Interviewer: The target is L-rhamnose 1-epimerase from Actinomycetes, with this sequence: MRRAGAVIGLRGSAIAEYERYHREVWPDVLAAISAAGIRTYSIYRYGTLLFSYWEYEGTDYEGDLAALDLIPACIEWNALMATLQAPVDGAEQARWLPLPEVFHLDGLRD

The starting design is a 69-residue minibinder: SEEMKQLRKQYKTLKRVFYKLINELPDGKETGSMSPKQLEEMEKGIEEVYKEMYEVAEKLIEEREKRAQ

Every structure here is predicted, and every binding outcome is computed from those structures rather than measured.

In the first round, how do the binder mutations Y11F and L25M together affect affinity?

Designer: Predicted affinity decreases, so the starting design remains the baseline. There, the binder's Tyr11 hydrogen-bonds to the backbone of target Asp69 and rests against Leu70, while the binder's Leu25 makes a backbone hydrogen bond to target Arg11. Losing the tyrosine hydroxyl may matter, but the variant has no reliable placement, and neither mutation is isolated.

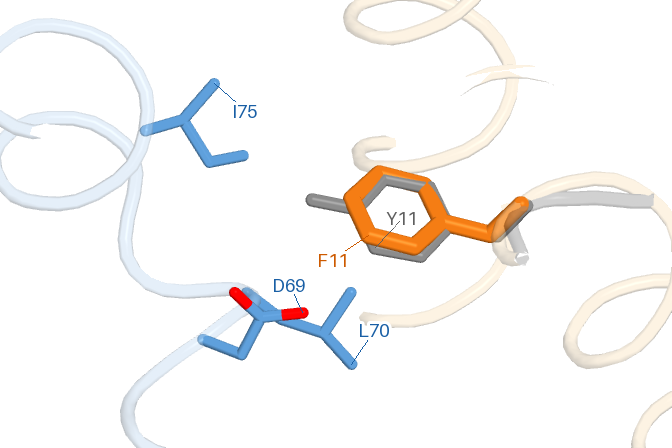
Y11F overlaid on the earlier pose, with the old side chain gray, the new one orange, and target Asp69, Leu70 and Ile75 blue. In every panel, a dashed line is a polar contact in that particular model; the discussion ignores those that don't recur across predictions.

Interviewer: Is K20T with D27Q an upgrade or a downgrade?

Designer: A large predicted downgrade. In the baseline, the binder's Lys20 only grazes target Gln93, whereas its Asp27 hydrogen-bonds to target Ser13. That makes position 27 the likelier suspect, though the variant's pose is too uncertain to show what either new residue does.

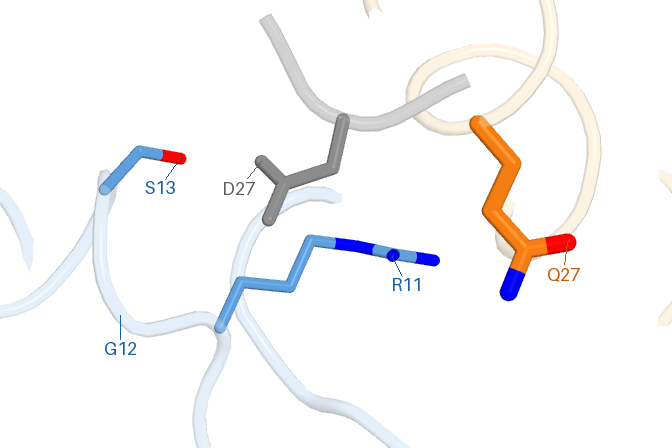
D27Q beside target Arg11, Gly12 and Ser13.

Interviewer: Do Y11A and F18W make a better or a worse binder?

Designer: A far worse one in the prediction, with no convincing bound arrangement. Alanine removes the ring and hydroxyl that meet target Leu70 and Asp69, while tryptophan enlarges a ring already lying against target Ala79. A gap, crowding or both could be responsible.

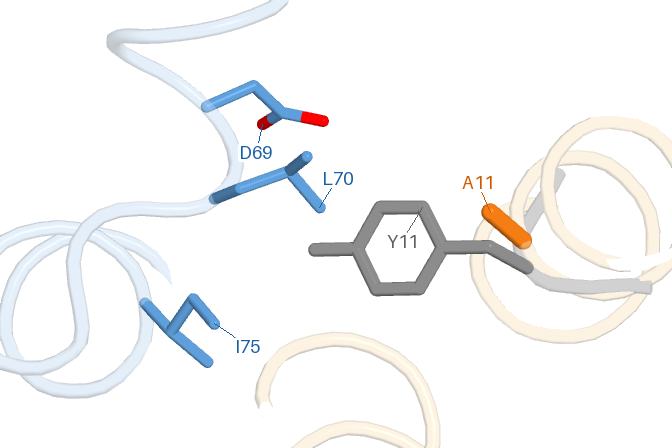
Y11A overlaid on the earlier pose, with target Asp69, Leu70 and Ile75.

Interviewer: What do D27N and Y54F do to affinity?

Designer: Computed affinity falls sharply, and the pose becomes uncertain. Asparagine removes the charge from the binder residue bonded to target Ser13. Phenylalanine removes the hydroxyl from the ring lying on target Pro72 and Ile75. This pair alone cannot tell us which matters.

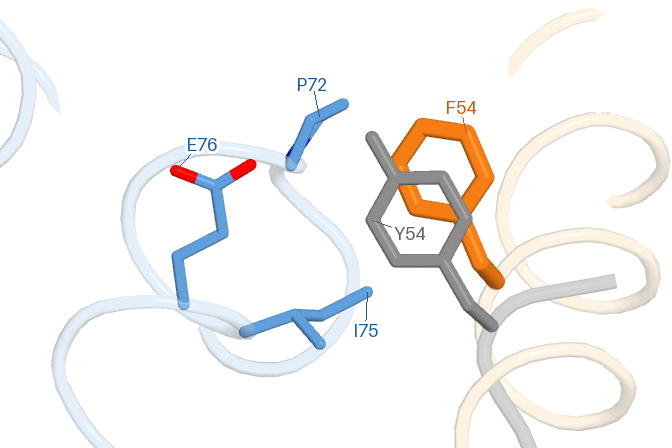
Y54F beside target Pro72, Ile75 and Glu76.

Interviewer: Is D27N alone an upgrade or a downgrade?

Designer: A large predicted downgrade, again without a dependable pose, so it could account for the previous loss by itself. Asparagine is nearly the same shape as aspartate, which suggests that this baseline relies on the charged carboxylate, perhaps as a better hydrogen-bond acceptor for target Ser13.

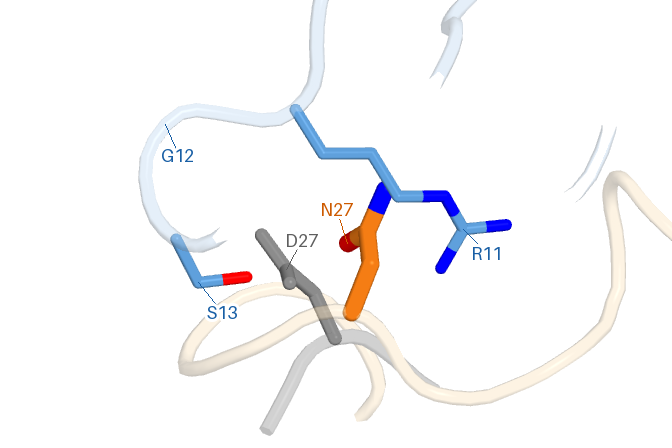
D27N overlaid on the earlier pose, with target Arg11, Gly12 and Ser13.

Interviewer: Does K15M make the binder better or worse?

Designer: Much worse, as modelled. The binder's Lys15 forms a salt bridge with target Asp69. Methionine is also long and flexible but has no charge, and losing that pairing plausibly explains why the variant cannot be placed with confidence.

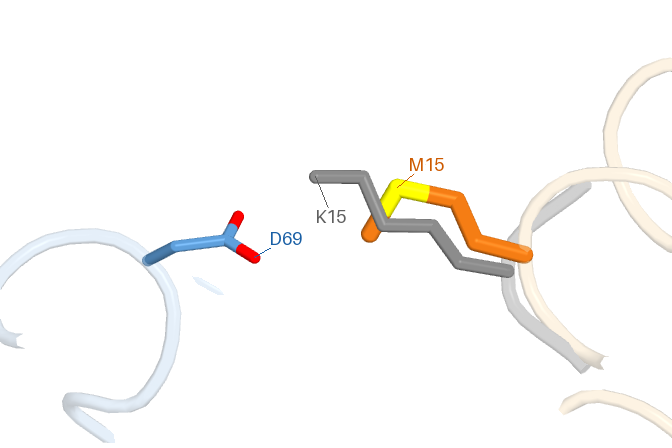
K15M overlaid on the earlier pose, with target Asp69.

Interviewer: How does R64M affect affinity?

Designer: Predicted affinity increases, and this becomes the baseline. Arg64, on the binder's second helix, just brushes target Ala67; methionine brushes both Ala67 and Leu70. An uncharged side chain may suit these nonpolar neighbours better, although such light contacts offer only a partial explanation.

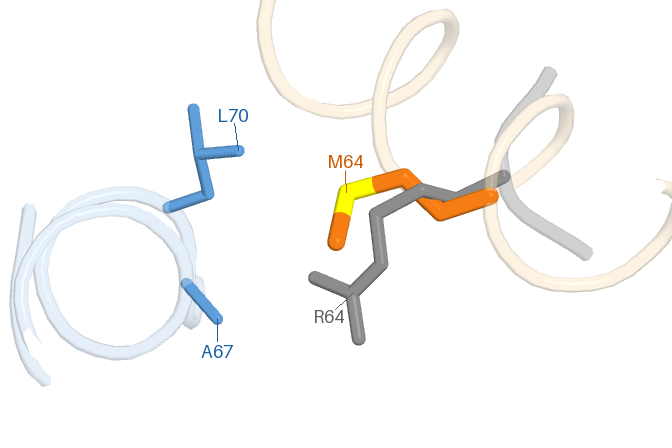
R64M beside target Ala67 and Leu70.

Interviewer: With Met64 in the binder, is D27N an upgrade or a downgrade?

Designer: A predicted downgrade, though smaller than before, so aspartate stays. The hydrogen bond to target Ser13 disappears, and asparagine leans against target Arg11 instead. This time the variant keeps a defined pose, perhaps because Met64 makes the interface more tolerant.

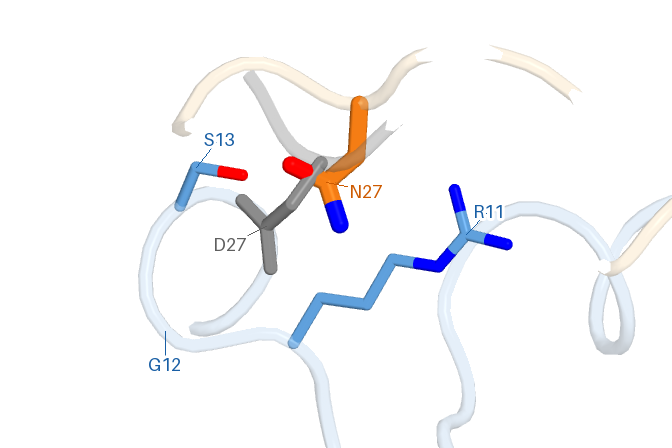
D27N beside target Arg11, Gly12 and Ser13.

Interviewer: Does Y50R give a better or a worse binder?

Designer: A worse one by prediction. Tyr50, on the binder's second helix, covers target Ile75 and Ala79, and arginine trades that packing for a salt bridge with target Glu76. The binder's Tyr54 also gains a hydrogen bond and packing with Glu76, and its Ala57 meets target Leu70. These additions apparently cannot repay the loss of the ring, possibly because burying charged groups means stripping away their water.

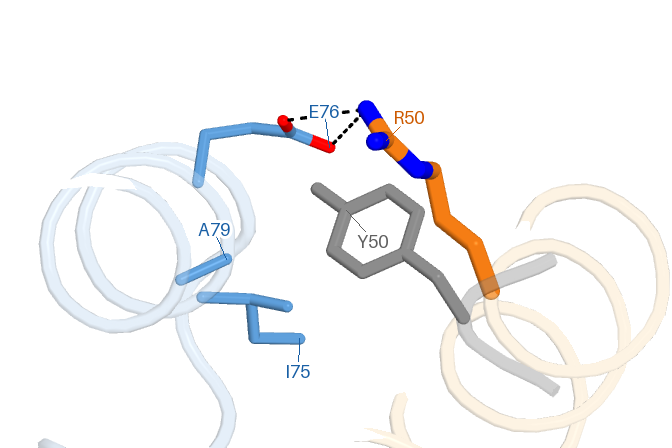
Y50R beside target Ile75, Glu76 and Ala79.

Interviewer: What is the effect of P26G with Y54F on affinity?

Designer: Computed affinity rises, and both mutations enter the baseline. The binder's Phe54 sits on target Pro72 and Ile75 as tyrosine did, and its Gly26, like proline, only skims target Arg11.

The changes appear nearby. Binder residues Ile22 and Leu25 lose their backbone hydrogen bonds to Arg11, while Asn23 gains one. The binder's Asp27 leaves target Ser13 for a salt bridge with Arg11, and its Glu30 settles against that arginine too. Removing a rigid proline may let this part of the first helix rearrange, but neither mutation can be credited alone.

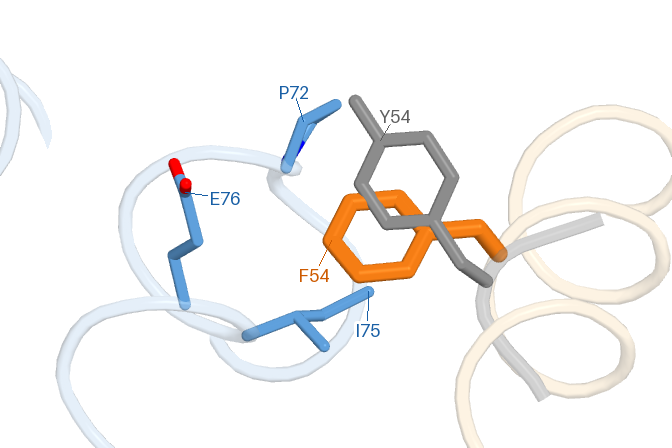
Y54F beside target Pro72, Ile75 and Glu76.

Interviewer: Is I22R an upgrade or a downgrade?

Designer: A severe predicted downgrade, leaving no trustworthy pose. The binder's Ile22 fits against target Ala82 and Thr83. Arginine probably brings too much length and charge to a spot suited to a compact hydrophobic side chain.

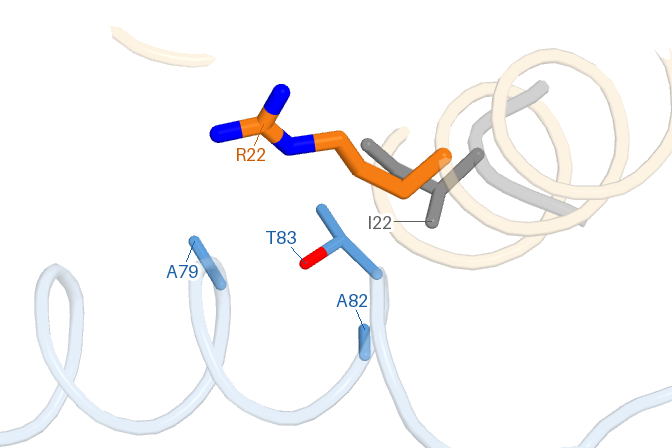
I22R beside target Ala79, Ala82 and Thr83.

Interviewer: Does Y19H make a better or a worse binder?

Designer: Neither; predicted binding stays comparable, and the baseline keeps tyrosine. The binder's Tyr19 rests on target Ala82, whereas the smaller histidine makes only glancing contact with target Ala82 and Ala94. Close packing here seems to contribute little.

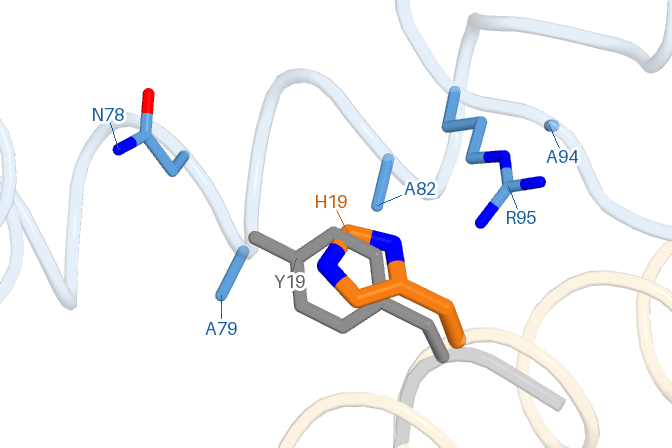
Y19H with target residues including Ala79, Ala82 and Ala94.

Interviewer: How does G26E change affinity?

Designer: Modelled affinity increases, so Glu26 joins the baseline. Where glycine hardly reaches target Arg11, glutamate lies against both Arg11 and Thr83, although the binder's Asn23 loses its backbone hydrogen bond to that arginine. The added surface probably helps. So might a negative charge near Arg11, though no salt bridge from Glu26 is predicted.

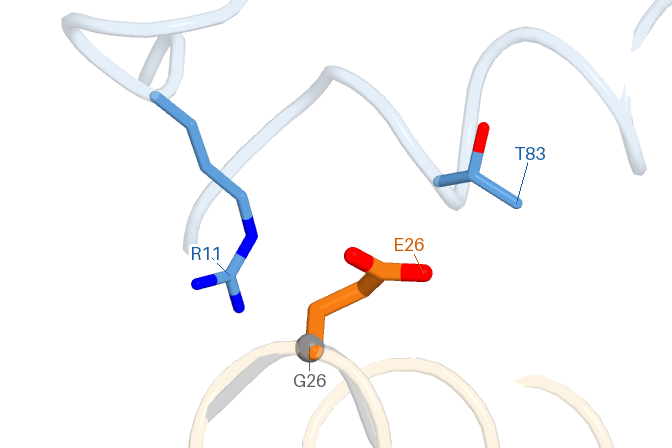
G26E beside target Arg11 and Thr83.

Interviewer: Is R8L an upgrade or a downgrade?

Designer: A computed downgrade. Arg8, early in the binder's first helix, lightly touches target Ala66, and leucine finds no consistent partner. Elsewhere, the binder's Asn23 regains its backbone hydrogen bond to target Arg11, and its Met64 sits more closely on target Ala67. These contacts do not readily explain the loss.

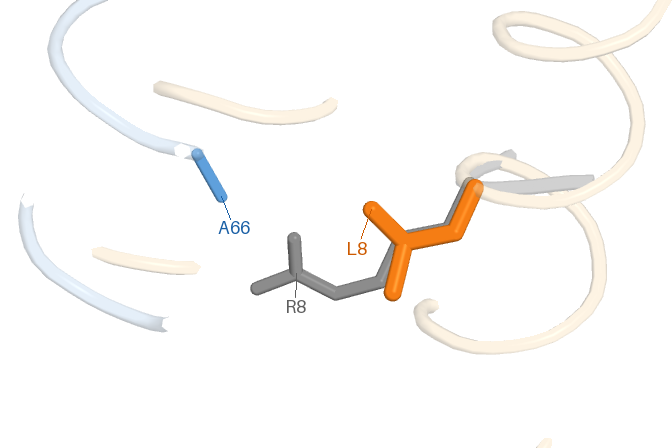
R8L beside target Ala66.

Interviewer: Does N23D leave the binder better or worse?

Designer: Worse, according to the prediction. The binder's Asn23 hydrogen-bonds to target Arg11 and lies against Pro87. Aspartate gives up both for a hydrogen bond to the backbone of target Ala94. With Glu26, Asp27 and Glu30 already nearby on the binder, another negative charge may be one too many.

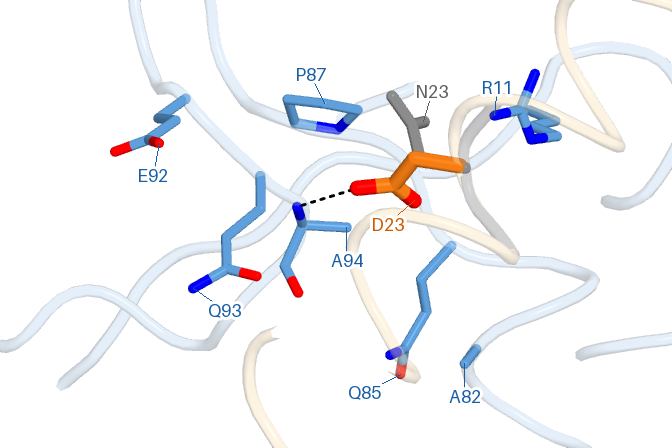
N23D with target residues including Arg11, Pro87 and Ala94.

Interviewer: What does D27N do to affinity on the present baseline?

Designer: It has no discernible effect on predicted affinity, and aspartate is retained. The salt bridge to target Arg11 becomes a hydrogen bond. The binder's Glu26 and Glu30 now also engage that arginine, which may make the charge at 27 dispensable. The cost of a mutation depends on its surroundings.

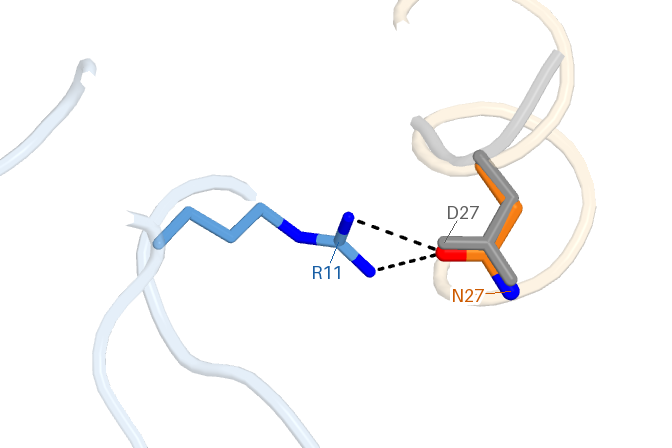
D27N beside target Arg11.

Interviewer: Is E26F with E30D an upgrade or a downgrade?

Designer: A large predicted downgrade. Phenylalanine still contacts target Arg11 and Thr83, and aspartate preserves the salt bridge that the binder's Glu30 makes with Arg11. However, the binder's Asn23 loses its hydrogen bond to that arginine, and its Asp27 loses its salt bridge. The bulky ring, the shorter acid or both may disturb the wider network.

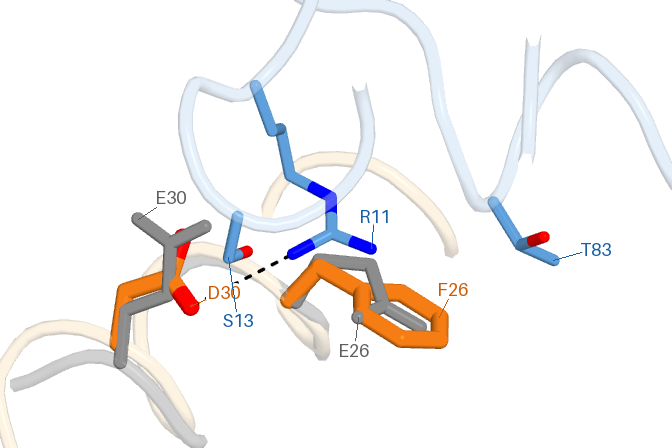
E26F and E30D beside target Arg11, Ser13 and Thr83.

Interviewer: Does Y50H make a better or a worse binder?

Designer: Neither; it is predicted to be comparable, so the baseline stands. The binder's Tyr50 now rests on target Ala79, while histidine only grazes Ile75 and Ala79. The binder's Phe54 gains contact with target Glu76, which may compensate. A smaller ring seems tolerable here, whereas arginine fares worse on an earlier baseline.

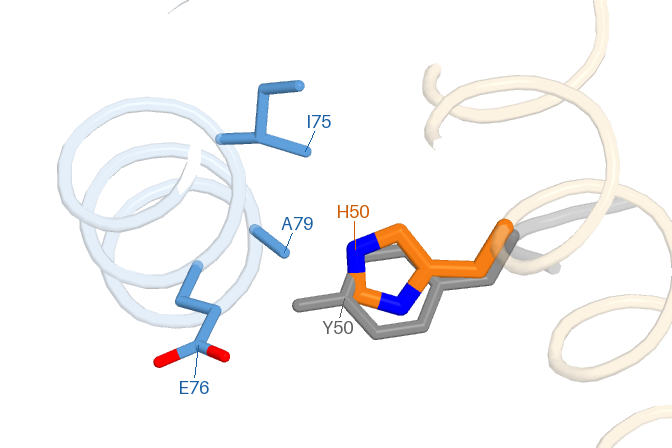
Y50H beside target Ile75, Glu76 and Ala79.

Interviewer: Which design is best overall?

Designer: The one from the G26E round, which is predicted to bind far better than the start. It carries P26E, reached through glycine, along with Y54F and R64M.

Its sequence is: SEEMKQLRKQYKTLKRVFYKLINELEDGKETGSMSPKQLEEMEKGIEEVYKEMFEVAEKLIEEMEKRAQ

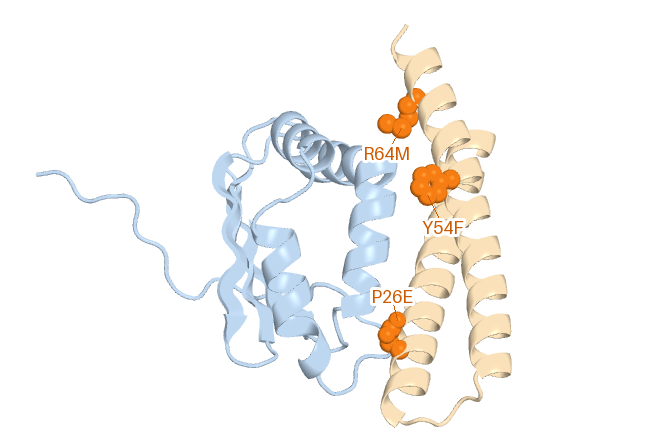
The whole final complex, with the target pale blue, the binder pale orange, and the side chains changed by P26E, Y54F and R64M as orange spheres.

Interviewer: What does this target want from a binder?

Designer: The predictions favor a hydrophobic face with polar anchors. On the binder's first helix, Phe18 covers target Ala79, and compact Ile22 meets target Ala82 and Thr83. On the second, rings at 50 and 54 cover target Ala79, Pro72 and Ile75, while the binder's Leu60 and Ile61 meet target Leu70. Nearby, methionine is preferred to arginine at binder position 64.

One anchor is target Asp69, which takes a salt bridge from the binder's Lys15 and a hydrogen bond to its backbone from Tyr11. Another is target Arg11, surrounded by the binder's neutral Asn23 and acidic Glu26, Asp27 and Glu30. The binder's Arg16 and Lys20 also pair with target Glu92, though neither is tested alone.

The predictions tolerate histidine at binder position 19 or 50, and asparagine at 27 only once the Arg11 network is in place. They disfavor arginine at 22 or 50, methionine at 15, leucine at 8 and aspartate at 23, as well as the paired mutations that remove Tyr11 or thin the bonds around target Arg11.